Designing a minibinder against a tail assembly chaperone

The surface this binder covers on the tail assembly chaperone is mostly helical and runs out into a loop at the end of the chain. It mixes hydrophobic side chains with polar and charged ones. The binder has 94 residues, and three of its helices meet this surface.

Target sequence: MTSPIPEGQTFYMDDVNRMYYWFNAEDEQVYSRPYNESEVKDIPVRQMLGALRTEAVEAITLNDQWIADNDAFLLVEAPTQEQLLAQVRALTVQASYQSGTAKRVIRVLAQITGVTV

Starting binder: MTREEFRDTLRRVEEALDEGNKSEAFRLLAEVIEYVKENLSPEMRNQFFDVLPDVLIAQLEYNKSKAEKKAEEGDEKAKKVLEAIEVLLDILRS

Predicted structure:
């Protein structure tokens, strides 16, 4: 039987089965218990944080590329009409992405503190 | 700050974002993040600071890049945005 605890960790929260596992270094055994009410209520928060983690990987890559693209555009001395329109469309996509990200951050903060926004 | 004040501050962040007032939004976010740092249980704090700073830092770096260019051109609003971004980045990275 394999340990439910992922490699590199001493504990694991299984949100699907609502079970908490931990490794006891003194006897080298894995113990478990069911979630308490607080841990169950935190499941939606952990799901939201997981989605944000996935978004963070994408966000870093996209934002770095957008910064570089925008910097490169500023070096164009006499952009054509096509180049200007393409840049306007790119900036529109960038602005829309930023608005969505900020509001998801606010929602996570509201959830983890238990307030309604 | 109180819990009611925190709720109001969260609402005001969203309102500032909707109005395009980025310097106010980032300033208020800094207050919100400090409250969260001081008031979360250790367990929730670990989960929160494992994920959320990366998302927000990526957004702040994008906004910093834009504000820096406008501030070089003398835009006073952009200078205020930069100031708010730097405070918030310091908090997120501490």
């Amino acid at each position: 039987m394999t340990s439910p605890i992922p490699e590199g960790q001493t504990f694991y929260m299984d949100d699907v089965n609502r079970m908490y596992y931990w490794f006891n270094a003194e006897d080298e055994q894995v113990y478990s218990r069911p979630y308490n009410e607080s841990e169950v209520k935190d499941i939606p928060v952990r799901q939201m944080l997981g989605a944000l983690r996935t978004e963070a990987v994408e966000a870093i890559t996209l934002n770095d590329q957008w910064i570089a693209d925008n910097d490169a555009f500023l070096l164009v001395e006499a952009p054509t009409q096509e180049q200007l329109l393409a840049q306007v469309r790119a900036l529109t996509v960038q602005a829309s992405y930023q608005s969505g990200t900020a509001k998801r951050v606010i929602r996570v903060l509201a959830q983890i503190t238990g307030v309604t926004v | 700050m109180t819990r009611e004040e925190f709720r109001d501050t969260l609402r005001r962040v969203e309102e500032a974002l909707d109005e395009g007032n980025k310097s106010e939004a980032f300033r208020l976010l800094a207050e919100v993040i400090e409250y969260v740092k001081e008031n979360l249980s250790p367990e929730m704090r670990n989960q929160f600071f494992d994920v959320l700073p990366d998302v927000l830092i990526a957004q702040l770096e994008y906004n910093k890049s834009k504000a820096e260019k406008k501030a070089e051109e003398g835009d006073e609003k952009a200078k205020k945005v930069l100031e708010a971004i730097e405070v918030l980045l310091d908090i997120l990275r501490s």

All structures and binding outcomes here are computed predictions, and none has been measured in an experiment. Each round makes substitutions in the binder and compares the result with the baseline, the leading design at that point.

What happens with M44D and Q47F, both in the binder's third helix? The pair is predicted to be harmful. In the baseline, M44 rests against target V45 and I112, and Q47 against target R46. The variant cannot be placed reliably, so its contacts are unknown. A charge beside two hydrophobic residues may be costly, though either substitution could be responsible.

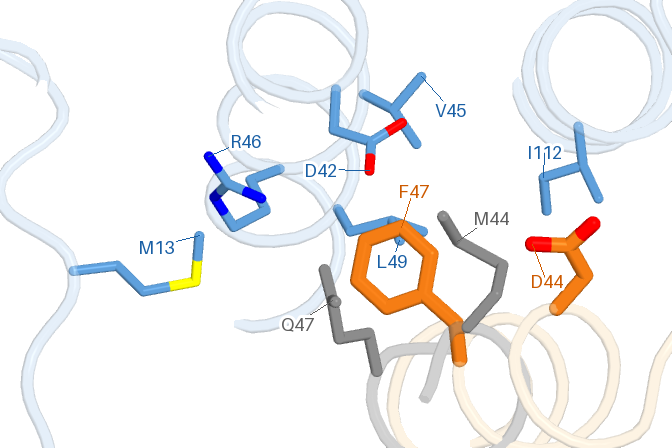
Q47F and M44D near target V45, R46 and I112, with old side chains gray, new ones orange and target residues blue. Throughout, dashed lines are the polar contacts of just the one model drawn; a bond that most other predictions lack is treated as absent in the text.

How does D18Y, in the first helix, fare? It is predicted to be harmful. D18 forms a salt bridge with target K103, which an uncharged tyrosine cannot make. That loss or the ring's bulk may be why the model finds no convincing arrangement.

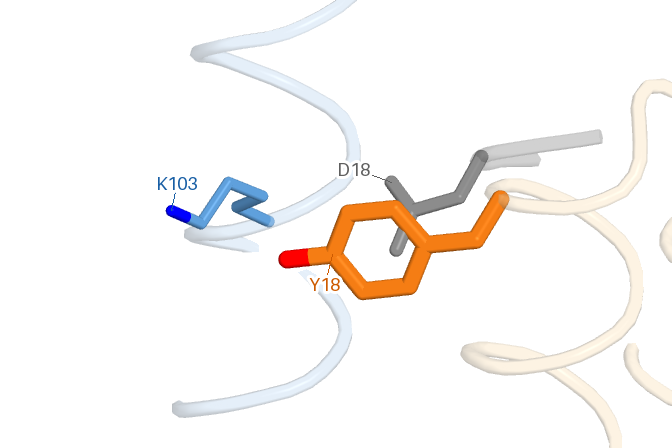
D18Y beside target K103.

What do L10M in the first helix and Q59V in the third do together? They are predicted to be very helpful, and this variant becomes the baseline. L10 touched target L109, A110 and V117; the flexible methionine keeps the last two and trades L109 for I106 and V115. V59 gives up the glutamine's hydrogen bond to the backbone of target Q98 and sits against target T101. Binder E14 and L17 also gain contacts with target I106 and K103, respectively. A better nonpolar fit is plausible, but the credit belongs to the pair.

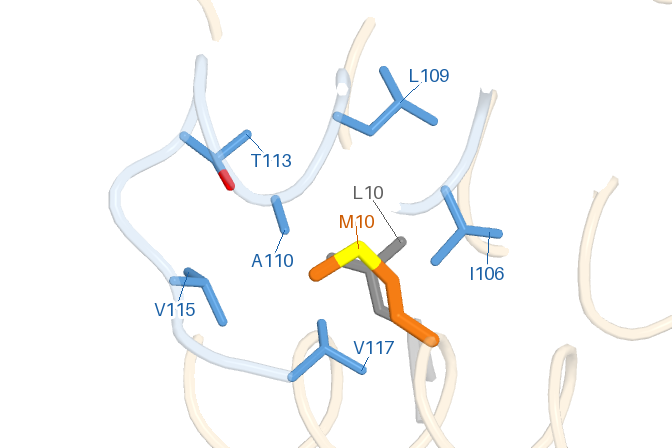
L10M among target I106, L109, A110, V115 and V117.

Does E14L, in the first helix, make a difference? It is predicted to be harmless, without a clear gain, so the baseline stays. E14 touches target I106 and forms a salt bridge with target R107. Leucine loses the bridge, keeps I106 and adds target K103 and V117, while binder R11 gains a hydrogen bond to the backbone of target T116. These changes may roughly cancel.

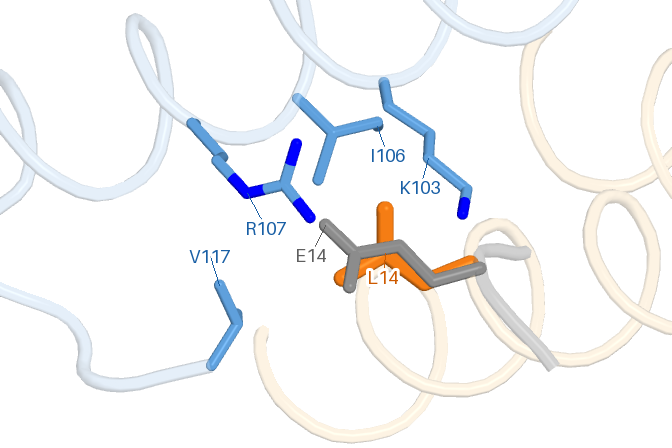
E14L with target K103, I106, R107 and V117.

What comes of combining D18E with F48H in the third helix? This is predicted to be harmful. E18 preserves the salt bridge to target K103, and H48 retains the phenylalanine's contacts with target L49 and I112 while adding V45. The contacts alone do not explain the decline, although a polar ring may suit these hydrophobic neighbours poorly.

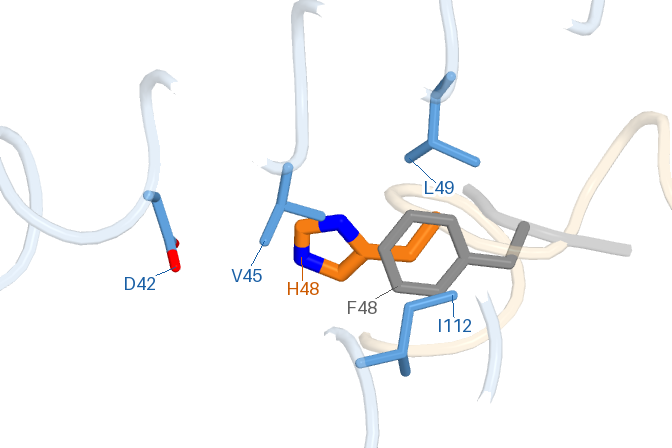
F48H near target V45, L49 and I112.

And V36F in the second helix, with N63Q in the third? The prediction is that they are very harmful, leaving the binder's position uncertain. Binder V36 lay against target L109, while binder N63 only grazed target Q98. Phenylalanine could crowd the valine's site, but the two effects cannot be separated.

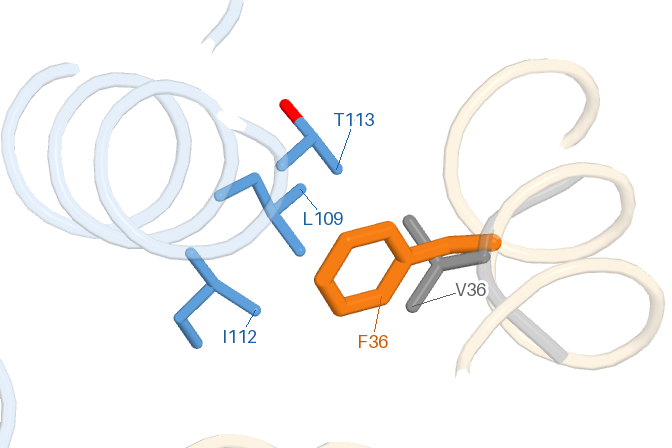
V36F near target L109, I112 and T113.

What does F48V do alone? It is predicted to be helpful and joins L10M and Q59V in the baseline. Phenylalanine touched target L49 and I112, whereas valine touches only I112. Fewer contacts accompany a better result, perhaps because a compact hydrophobic side chain lets the helix settle more comfortably.

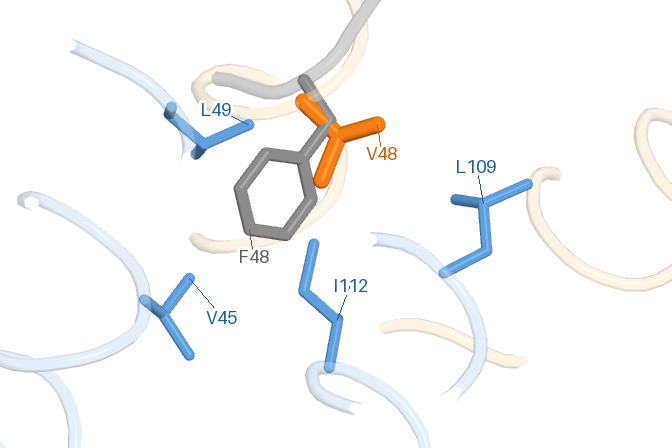
F48V with target V45, L49, L109 and I112.

How about V55L, further along the third helix? It is predicted to be harmless, with no real change, and valine stays. Both side chains meet target A56 and V105; leucine exchanges target L52 for E55 and T101. The site seems to accept either.

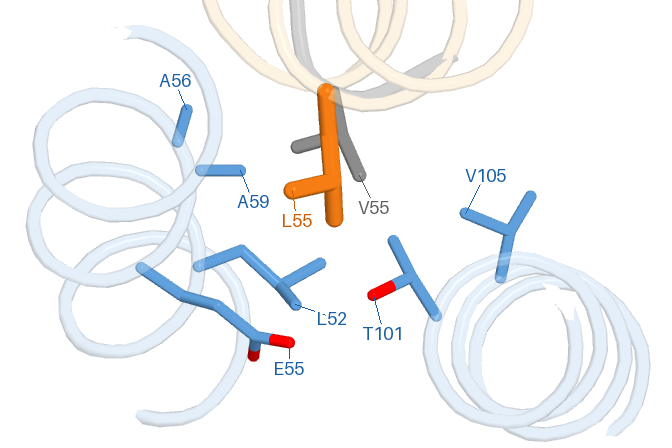
V55L among target L52, E55, A56, T101 and V105.

What follows from V48T and L52Y, a turn apart in that helix? Together they are predicted to be harmful. T48 keeps target I112 and adds L49, and Y52 meets target V105 and L109 just as the leucine did. Binder L17 loses target A102. Both substitutions bring a hydroxyl to hydrophobic surroundings, which may be the cost, as may the tyrosine's size.

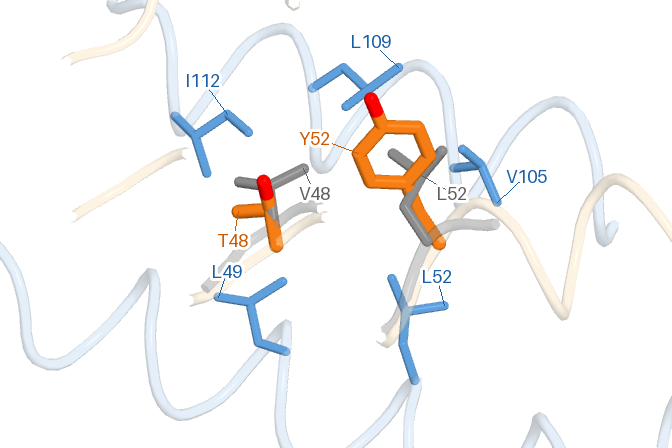
L52Y and V48T facing target L49, V105, L109 and I112.

What is the effect of L40Q, in the loop before the third helix? It is predicted to be harmful. Glutamine still reaches target I112, as leucine did, but binder L17 loses target K103 and binder V55 loses target V105. An amide is probably a poorer partner for isoleucine.

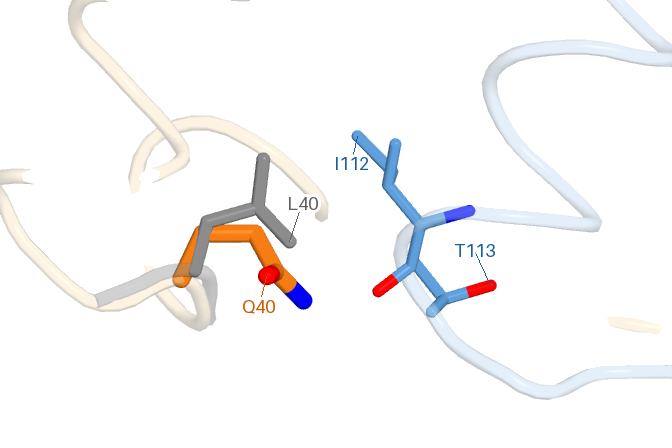
L40Q beside target I112 and T113.

Does N63D alter the picture? This substitution is predicted to be harmful. The asparagine only brushed target Q98, and aspartate has no lasting contact. Binder V59 picks up Q98, while binder L17 loses target K103. These small shifts offer no clear explanation, though the added charge may be unwelcome.

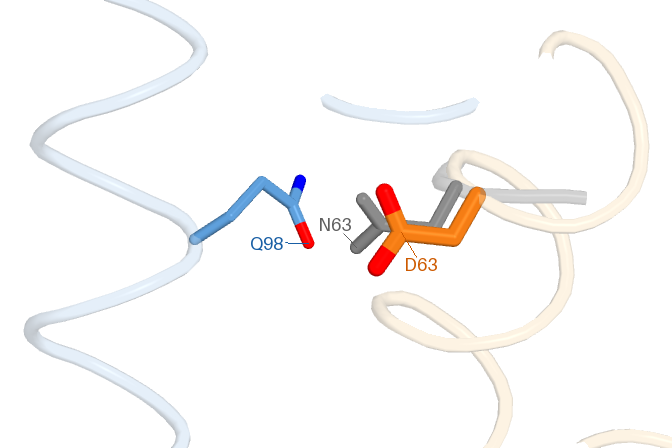
N63D near target Q98.

How does E14L behave now that the baseline carries V48? Again it is predicted to be harmless, with no clear advantage, and it is not kept. Leucine once more swaps the salt bridge to target R107 for contact with target K103 and V117. Binder L29 gains target I106, while binder L40 and V48 lose target I112.

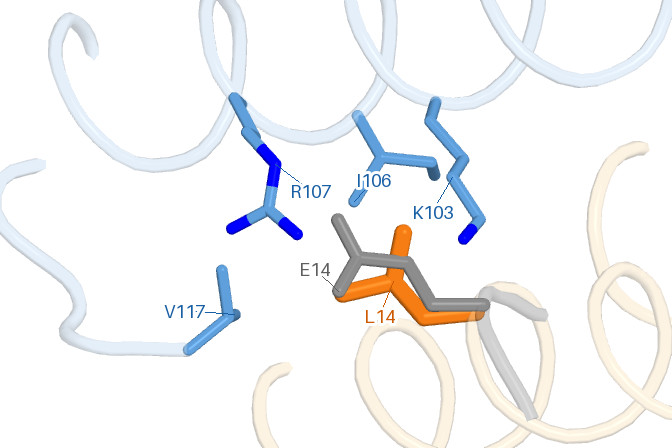
E14L facing target K103, I106, R107 and V117.

What if V48F is combined with N63D? The combination is predicted to be very harmful. F48 touches target I112, as valine did, and D63 again lacks a steady partner. Binder L17 and V55 lose target K103 and V105, respectively. The drop exceeds that of N63D alone, which supports the preference for valine at binder position 48.

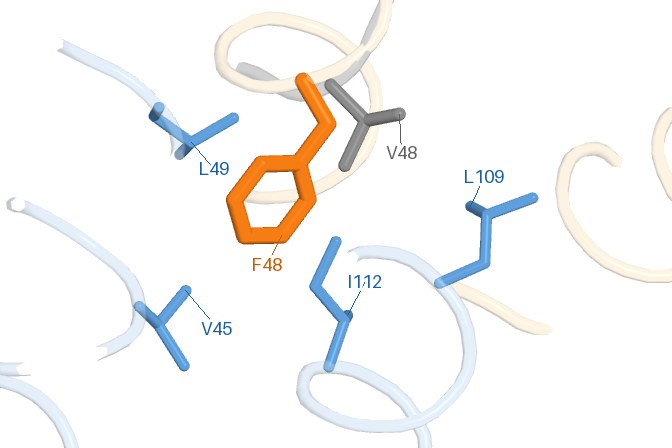
V48F near target V45, L49, L109 and I112.

Where do D18N and the third-helix substitution L56G lead? They are predicted to be very harmful, and no dependable complex emerges. Asparagine lacks the charge D18 used to pair with target K103. Glycine removes the side chain that met target V105 and tends to destabilize helices. Either could account for the result.

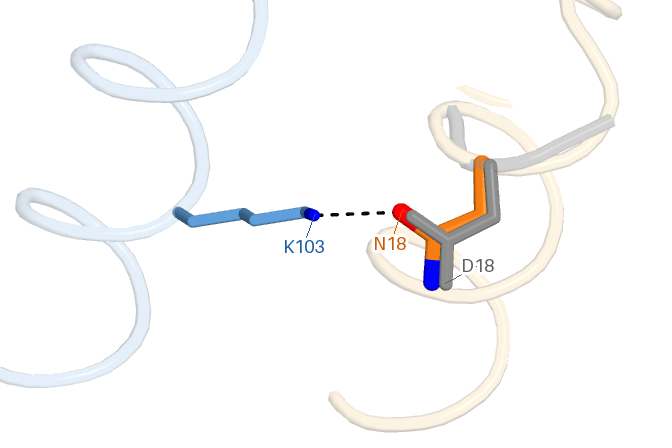
D18N beside target K103.

What about E14L with I33M in the second helix? This pair is predicted to be harmless, about level with the baseline, which stays. L14 makes the same exchange as before, and M33, like the isoleucine, only skims target L109. As E14L alone changes little, binder position 33 appears to tolerate methionine.

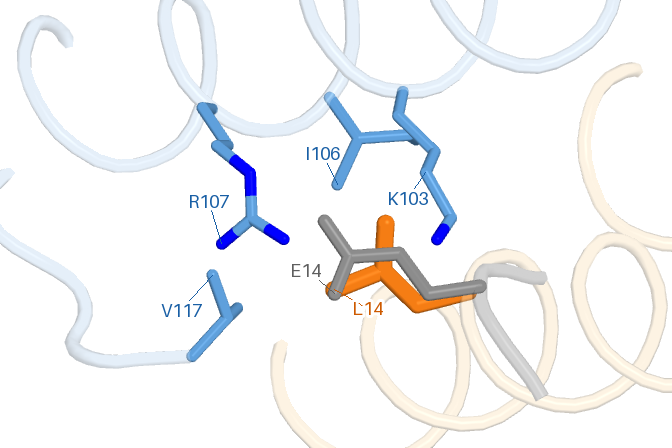
E14L among target K103, I106, R107 and V117.

How do R3L, near the binder's start, and Q47W turn out? They are predicted to be harmful. R3 hydrogen bonds to the backbone of target T113 and G114 and rests on V115, whereas leucine hardly reaches T113. W47 lies against target D42 and R46, where glutamine had only faint contact with R46 and L49. The lost hydrogen bonds may outweigh anything the ring adds.

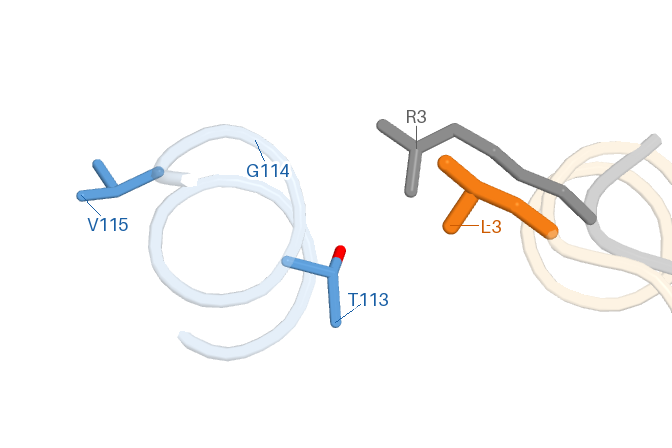
R3L by target T113, G114 and V115.

What results from L17W in the first helix and K69I in the third? The two are predicted to be very harmful. L17 touched target A102 and K103; tryptophan keeps A102, loses K103 and reaches target Q98 and S99, hydrogen bonding to the latter. I69 keeps target L74 but loses the lysine's salt bridge to target D71. Binder M10 and E14 also lose target V115 and I106, respectively. The large ring may displace the first helix, and the missing bridge may add to the cost.

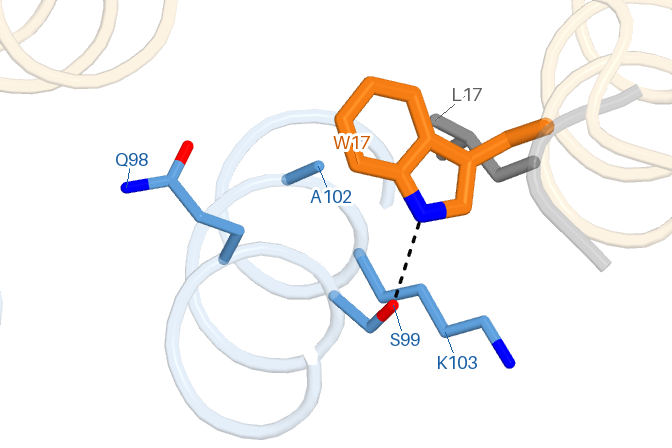
L17W with target Q98, S99, A102 and K103.

The best design overall carries L10M, F48V and Q59V. It is predicted to bind far better than the starting design, with a confidently modelled interface.

Final binder: MTREEFRDTMRRVEEALDEGNKSEAFRLLAEVIEYVKENLSPEMRNQVFDVLPDVLIAVLEYNKSKAEKKAEEGDEKAKKVLEAIEVLLDILRS

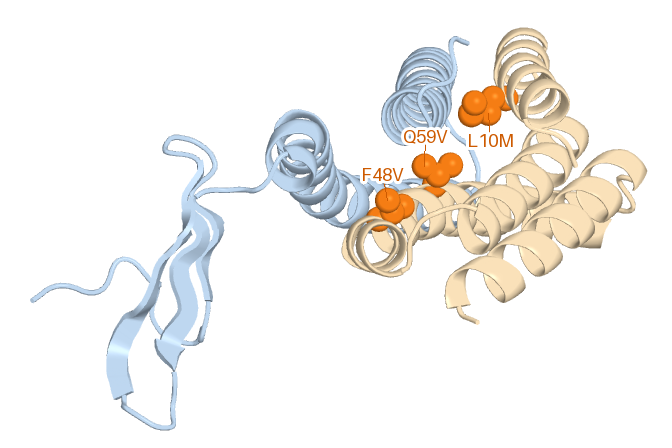
The final complex, with the target pale blue, the binder pale orange and the side chains changed from the start as orange spheres.

The predictions favor hydrophobic side chains of modest size along the target's stretch from T101 to V117. Binder M10 meets target I106, A110, V115 and V117, and binder V59 meets target T101, a pair supported only jointly. Target I112 is best served by binder L40 and a compact V48, with M44 alongside. Binder L17, V36, L52 and L56 cover target A102, V105 and L109.

Around this core, the favored designs keep polar partners: binder R3 for the backbone of target T113 and G114, an acid at binder 18 for target K103, and binder K69 for target D71. Binder N63 is preferred to aspartate. The contacts of binder D50 with target R53, and of binder Y62 with target W66 and Q94, are present but untested. There is latitude at binder positions 14 (glutamate or leucine), 33 (isoleucine or methionine) and 55 (valine or leucine).

The predictions argue against polar groups facing target I112, removing the acid at binder 18, and aromatic rings at binder 17, 36, 48 or 52, although much of this evidence comes from paired substitutions. Extra contacts alone are no guide to better predicted binding.